The target is a type II toxin-antitoxin system RelE/ParE family toxin from Sphingomonas.

Target sequence: MKRVRYSDEALARIEEIHAWLVEQAGSNTADRVVAALTERCDSLATFPHRGTPRPESRPYLRTIPYKRRYVIGYRVDDGQVTILGILGAGQDLDVLTDD

Starting nanobody, numbered sequentially along the chain: EVQLVESGGGVVQPGGSLRLSCAASGFTRRIGNMYWYRQAAGIERELIASIWSDGTIKYVDSVKGRFTISRDNSENTMYLQMNSLRAEDTGLYYCARFELKVTEDEGSKLERGLYWGQGTLVTVSS

The predicted pose of the binder on its target:
């Protein structure tokens, strides 16, 4: 089982998703959606190579989808998984290229 | 641990002013999204003002032009300047701030979402 950590960019993106949901759907919904999204990210502690490799973008990048609304970008290293960013539906993988 | 401490509530006459403060500590990110909510007796809390980490500020229509949200990042403190107060502004005013605590070993026991202060009471009456 690997340690899961979040980059500063991933944390900022999660906070942006939460803020948008507070405005559109209310704080209870925003809390619930973000809790579920981060649980999906945390699940990469086991079988972390199951995500789709994205070598066309970067050699270390893998992605998994979540509920057809989000794409989780991450990398696997010795001892840890790093969540690099969260993309919403319609966003480009270019957001993950600014590391 | 995370703390939000509101202050500045009190009793004022209609047309008066108050300045609320919310001191934040223990949060993972130094600058984060912060919110003011208020709750009148028997009513659910309502969002009244927001200041996002990027500086974006939003208000509900009922307070626009009368209330001003601001933040001092060096003191990790948010303010709400309330002018031209009305009786309907009476209520308990709460500060809220988003936090994500992540530990790899605890699964779904993490606190995620808005953390809330205990509130500060504002009473507008003659």
């Amino acid at each position: 089982m690997k340690r899961v950590r979040y980059s500063d960019e991933a944390l900022a993106r999660i906070e942006e998703i939460h803020a948008w949901l507070v405005e559109q759907a209310g704080s209870n919904t925003a809390d619930r959606v973000v809790a579920a999204l981060t649980e999906r990210c945390d699940s990469l502690a086991t079988f972390p190579h199951r995500g789709t490799p994205r070598p066309e973008s970067r050699p270390y990048l893998r992605t998994i989808p979540y509920k057809r609304r989000y794409v989780i970008g991450y990398r696997v290293d010795d001892g840890q998984v790093t969540i690099l960013g969260i993309l919403g539906a319609g966003q480009d993988l270019d957001v993950l290229t600014d590391d | 641990e995370v703390q939000l401490v509101e202050s500045g509530g009190g009793v004022v006459q209609p047309g008066g002013s108050l300045r609320l403060s919310c001191a934040a500590s223990g949060f993972t990110r130094r600058i984060g999204n912060m919110y003011w909510y208020r709750q009148a007796a028997g009513i659910e809390r309502e969002l009244i003002a927001s200041i996002w980490s990027d500086g974006t500020i939003k208000y509900v229509d009922s307070v626009k032009g009368r209330f001003t949200i601001s933040r001092d990042n060096s003191e990790n403190t948010m303010y709400l300047q309330m002018n031209s107060l009305r009786a309907e502004d009476t209520g308990l005013y709460y500060c809220a701030r988003f936090e994500l605590k992540v530990t790899e070993d605890e699964g779904s026991k993490l606190e995620r979402g808005l953390y809330w202060g205990q509130g500060t009471l504002v009473t507008v009456s003659s």

All structures and outcomes here were predicted rather than measured, so real binding may differ.

## Round 1: K58R

K58R was predicted to leave the binder about as potent as the starting design, which remained the reference. In CDR2, Lys58 lay against target Glu23 and formed a salt bridge with it. Arginine, also long and positively charged, did both as well.

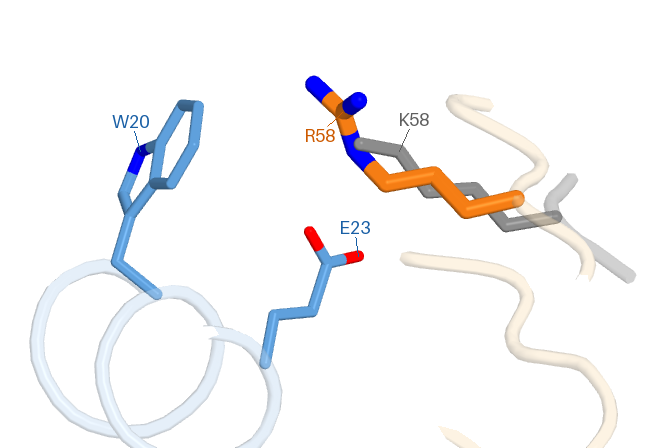
K58R near target Trp20 and Glu23, with the old side chain gray, the new one orange and target residues blue. Only one of the repeated predictions is pictured each time, with dashes for its possible hydrogen bonds; the discussion ignores those that don't recur across predictions.

## Round 2: E104Y/G107R

The binder with E104Y/G107R roughly matched the reference in the prediction, and neither CDR3 substitution was kept. Tyr104 only grazed target Arg3, as glutamate had, and position 107 made no lasting target contact as either glycine or arginine.

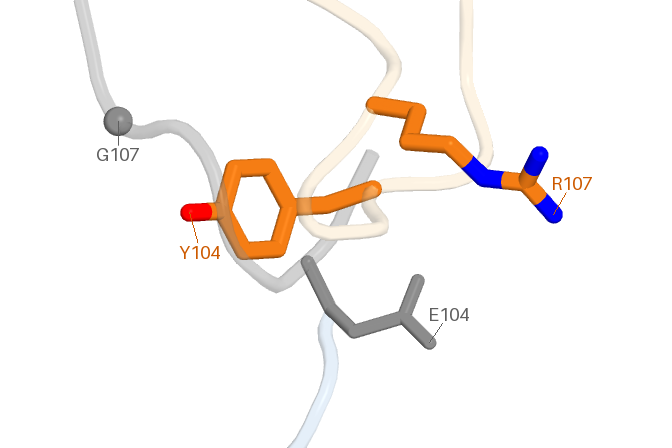
E104Y/G107R, with the old binder laid onto the new pose and no target residue close enough to draw.

## Round 3: G113N/L114K

With G113N/L114K, the binder was expected to bind worse than the reference. In CDR3, Gly113 had brushed target His18 and Asp31, while Leu114 rested on His18 and hydrogen-bonded to Asp31 through its backbone. The variant could not be placed reliably, and the two substitutions' effects could not be separated.

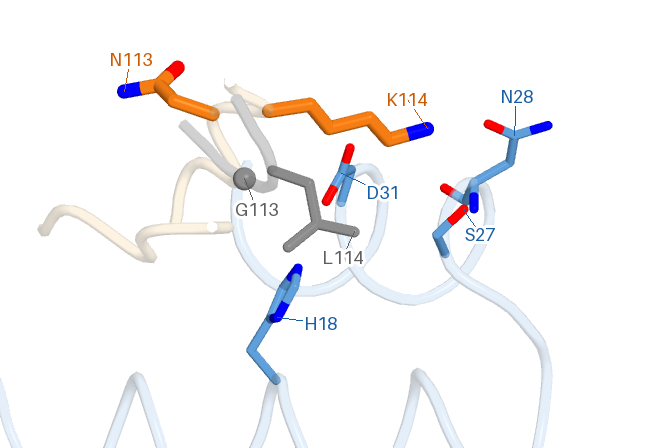
G113N/L114K laid onto the earlier pose, near target His18, Ser27, Asn28 and Asp31.

## Round 4: W52F/K58H

W52F/K58H was predicted to make the binder far less potent than the reference. In CDR2, Trp52 had covered target Ala19 and Lys58 had paired with target Glu23, a helical turn away. A smaller ring and a mostly neutral histidine might weaken both contacts, but no dependable pose emerged to check this.

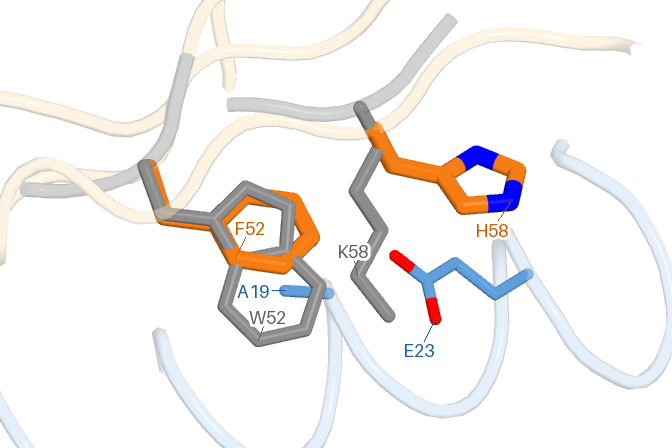
W52F/K58H beside target Ala19 and Glu23.

## Round 5: V102I

The binder with V102I was computed to be about level with the reference, so valine stayed. Both branched, hydrophobic side chains sat against target Tyr6 from CDR3, and isoleucine's extra carbon brought no evident benefit.

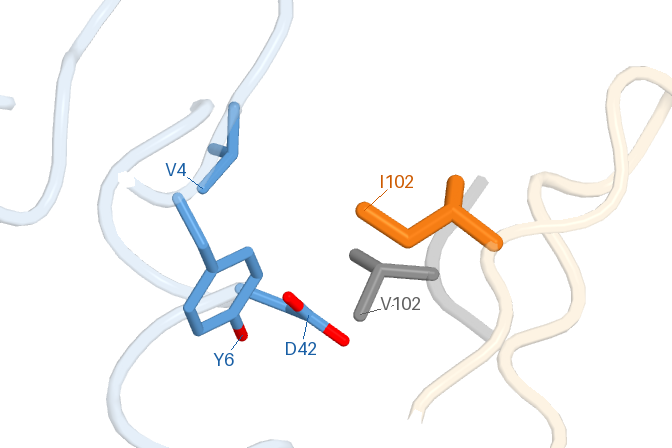
V102I among target Val4, Tyr6 and Asp42.

## Round 6: G113T

Once G113T was made, predicted binding was far worse than the reference's. Glycine's light contact with target His18 and Asp31 made the site look unimportant, yet the threonine variant had no trustworthy pose. A branched side chain may have been too bulky here, or unsuited to the loop's backbone shape.

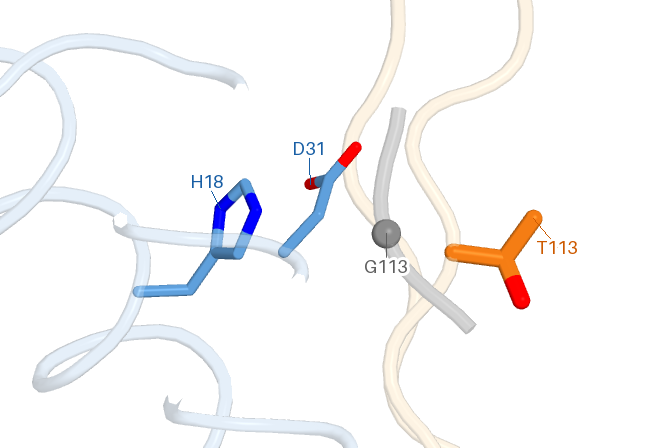
G113T laid onto the earlier pose, beside target His18 and Asp31.

## Round 7: G113A

G113A was expected to render the binder far less potent than the reference. Again the placement was uncertain, although alanine adds only a methyl group. This suggested that CDR3 needed glycine itself, either for its unusual backbone angles or for a close approach to target His18 and Asp31.

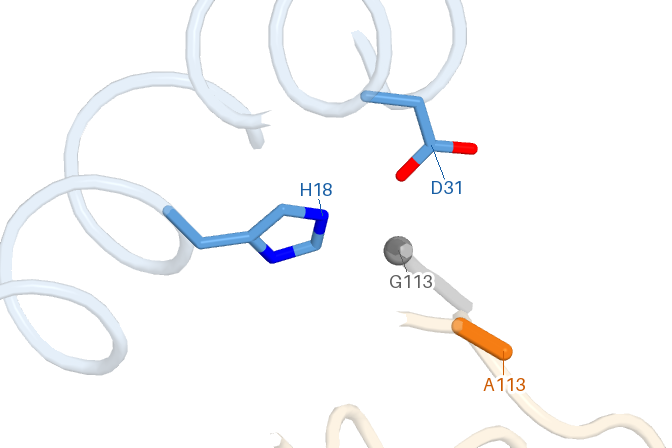
G113A next to target His18 and Asp31.

## Round 8: E104W

The binder with E104W was predicted to outbind the reference and took its place. Where Glu104 had hardly reached target Arg3, tryptophan packed against it and made a backbone-to-backbone hydrogen bond with target Val4. Binder Leu100 also gained contact with target Tyr6.

The broad indole ring suits packing along an arginine and may have settled CDR3 against this strand. Tyrosine, tried alongside G107R, had not done so, hinting that aromatic character alone was insufficient.

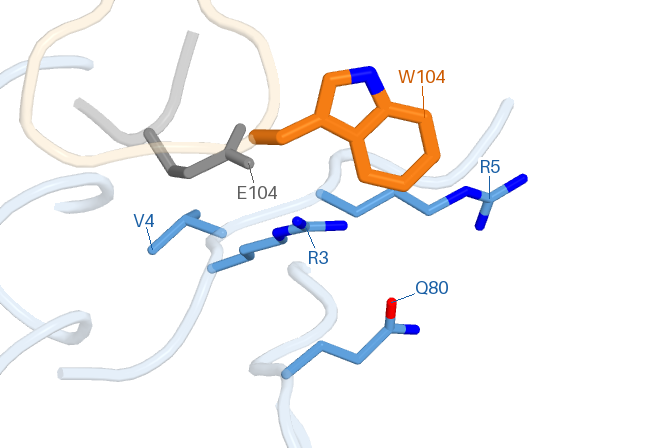
E104W with target Arg3, Val4, Arg5 and Gln80.

## Round 9: F98N/E106F

With F98N/E106F, modelled binding fell far below that of the new reference. In CDR3, Phe98 had nestled among target Glu15, His18 and Val34, and Glu106 had leaned on target Met1. Trading that ring for a small polar amide was a plausible cause, but the variant had no reliable pose and E106F could also have contributed.

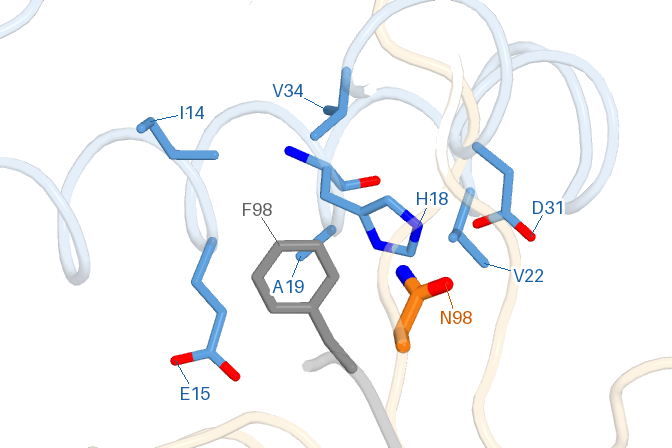
F98N laid onto the earlier pose, with target residues including Glu15, His18 and Val34.

## Round 10: W52Y

W52Y left predicted potency about equal to the reference's and was not carried forward. Tyrosine preserved the packing on target Ala19 and added a hydrogen bond to target Glu23, while binder Ser53 gained one to target Glu15. Such bonds compete with water, which may explain the lack of a net gain.

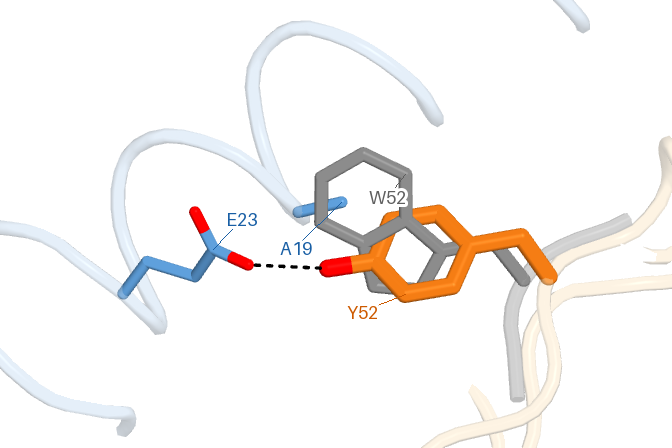
W52Y beside target Ala19 and Glu23.

## Round 11: V102Y/R112F

The binder with V102Y/R112F underperformed the reference in the prediction. Tyr102 stayed against target Tyr6 and hydrogen-bonded to its backbone. Further along CDR3, Phe112 exchanged arginine's hydrogen bond to target Thr38 and salt bridge with target Asp42 for packing on target Asp31, Val34 and Ala35.

Other contacts shifted too: binder Leu110 reached target Tyr6 and Leu11, but binder Phe98 lost target Val34 and binder Leu100 lost Tyr6. The two new rings may have disturbed the loop's fit, though neither was tested alone.

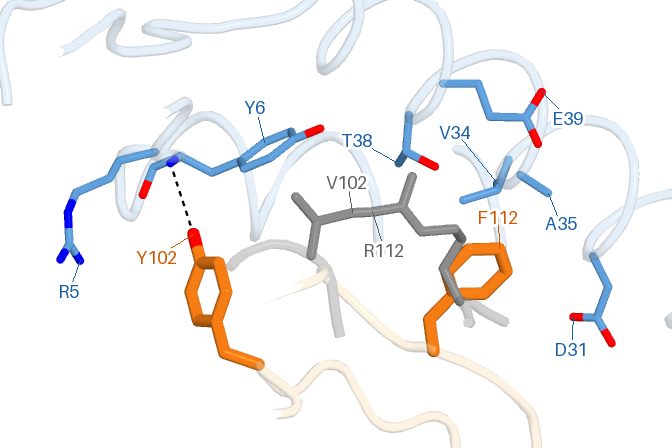
V102Y/R112F with target residues including Tyr6, Asp31, Val34, Ala35 and Thr38.

## Round 12: K58F

With K58F in place, the binder was expected to bind far worse than the reference. Lys58 only skimmed target Glu23 in this reference's model, whereas phenylalanine packed against it. Since arginine had been tolerated, the likely problem was replacing a positive charge with a nonpolar ring beside a carboxylate.

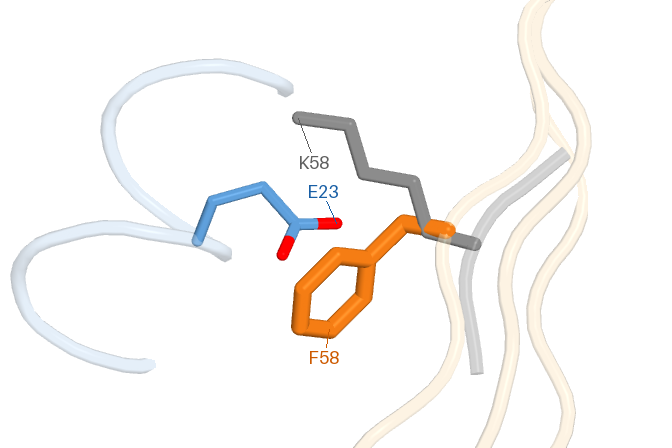
K58F next to target Glu23.

## Round 13: N33M/F98Y

N33M/F98Y was computed to make the binder far less potent than the reference. Asn33 in CDR1 had held target Glu15 through packing and a backbone hydrogen bond, and binder Phe98 touched the same glutamate. Methionine's lack of an amide or tyrosine's added hydroxyl could have upset this cluster, but without a credible pose the cause stayed open.

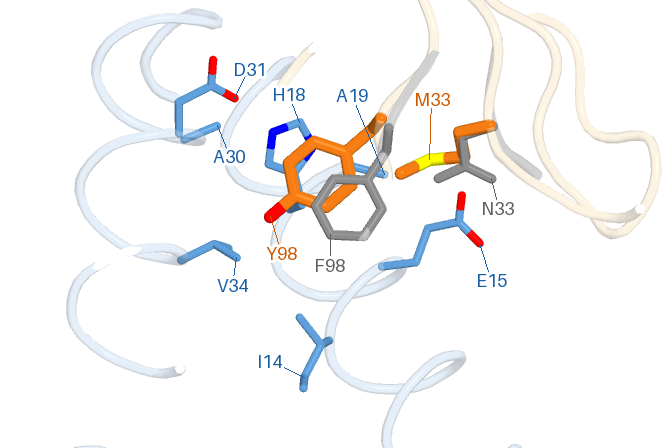
N33M/F98Y laid onto the earlier pose, with target residues including Glu15, His18 and Val34.

## Round 14: G32S/R112P

The binder with G32S/R112P was predicted to outbind the reference, and both substitutions were carried forward. Ser32 in CDR1, like glycine, scarcely touched target Glu15. Pro112 gave up arginine's bonds to target Thr38 and Asp42 and rested on target Ala35. Binder Ser53 gained a hydrogen bond to Glu15, while binder Arg29 and Leu100 lost their packing on target Ala12 and Tyr6, respectively.

These contacts did not readily explain the gain. Proline may have stiffened CDR3 in a useful shape, but neither substitution could be credited alone.

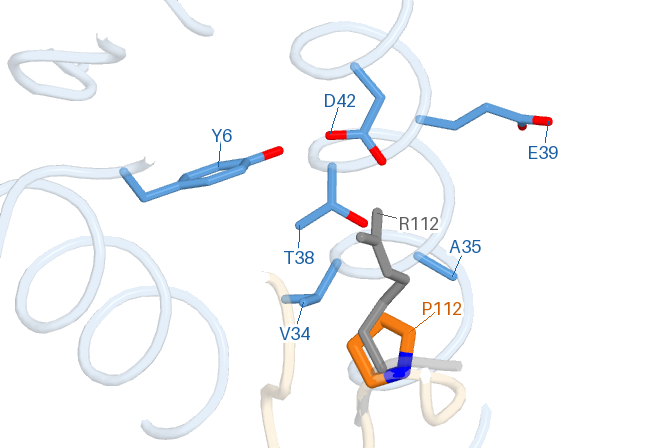
R112P with target residues including Ala35, Thr38 and Asp42.

## Round 15: R29E/L114F

With R29E/L114F, the binder was expected to bind about as well as the new reference, which was retained. In CDR1, Arg29 had just brushed target Leu11, and glutamate found no stable partner. Phe114 lay against target His18, Ser27 and Asp31 but lacked leucine's backbone hydrogen bond. New contacts elsewhere, including a salt bridge from binder Arg30 to target Glu15, may have offset that loss.

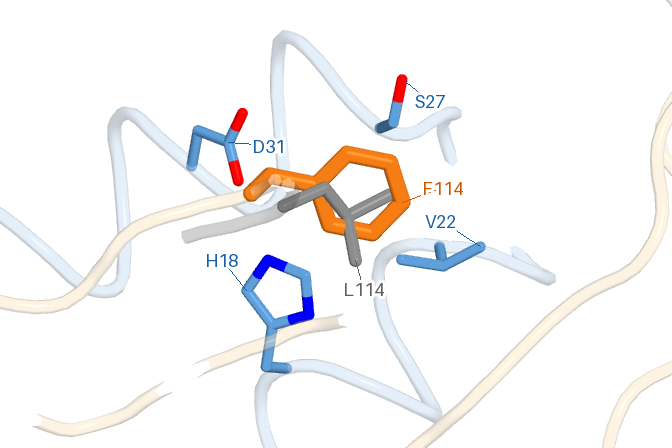
L114F among target His18, Val22, Ser27 and Asp31.

## Round 16: N33R/K58H

N33R/K58H was predicted to render the binder far less potent than the reference. Arg33 kept the packing and its own backbone hydrogen bond to target Glu15 and reached target Ala19, but lost asparagine's bond to the Glu15 backbone. His58 lost the salt bridge and most contact with target Glu23. That fitted a need for positive charge at binder position 58, although N33R may have shared the blame.

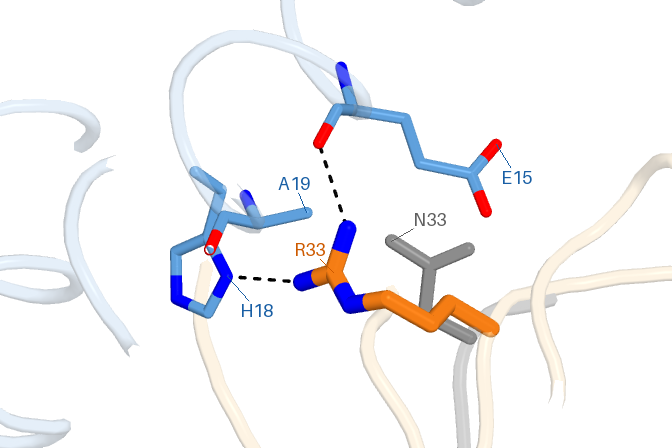
N33R beside target Glu15, His18 and Ala19.

## What the predictions favor

The highest-ranked design carried G32S/E104W/R112P. It was predicted to bind far better than the start, with moderate confidence in its modelled interface.

Final sequence: EVQLVESGGGVVQPGGSLRLSCAASGFTRRISNMYWYRQAAGIERELIASIWSDGTIKYVDSVKGRFTISRDNSENTMYLQMNSLRAEDTGLYYCARFELKVTWDEGSKLEPGLYWGQGTLVTVSS

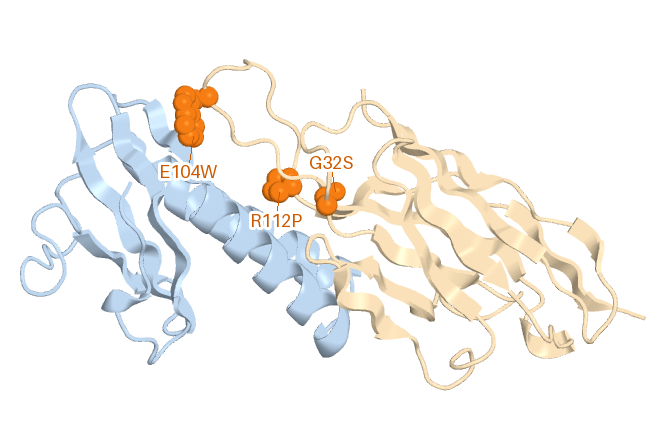
The whole final complex, target pale blue and binder pale orange, with the G32S/E104W/R112P side chains as orange spheres.

Along the target's helical face from Glu15 to Glu23, the predictions favor polar binder residues, Asn33 and Ser53, around target Glu15, and lysine or arginine at 58 opposite Glu23. Binder aromatics cover the surface between: Phe98 on target His18 and nearby Val34, Tyr35 on target Val22, and tryptophan or tyrosine at 52 on target Ala19.

In the rest of CDR3, they favor Leu100 against target Leu11 and Ile14, valine or isoleucine at 102 against target Tyr6, and Trp104 on the target's Arg3–Val4 strand. The best model also has Lys109 paired with target Asp42, Pro112 (tested only with Ser32) on target Ala35, and Leu114 on target His18, where phenylalanine was tolerated alongside R29E.

The clearest things to avoid in the binder are replacing Gly113, even with alanine, and losing the positive charge at 58. Substitutions at Asn33 and Phe98 also look risky, though they were only tested in pairs.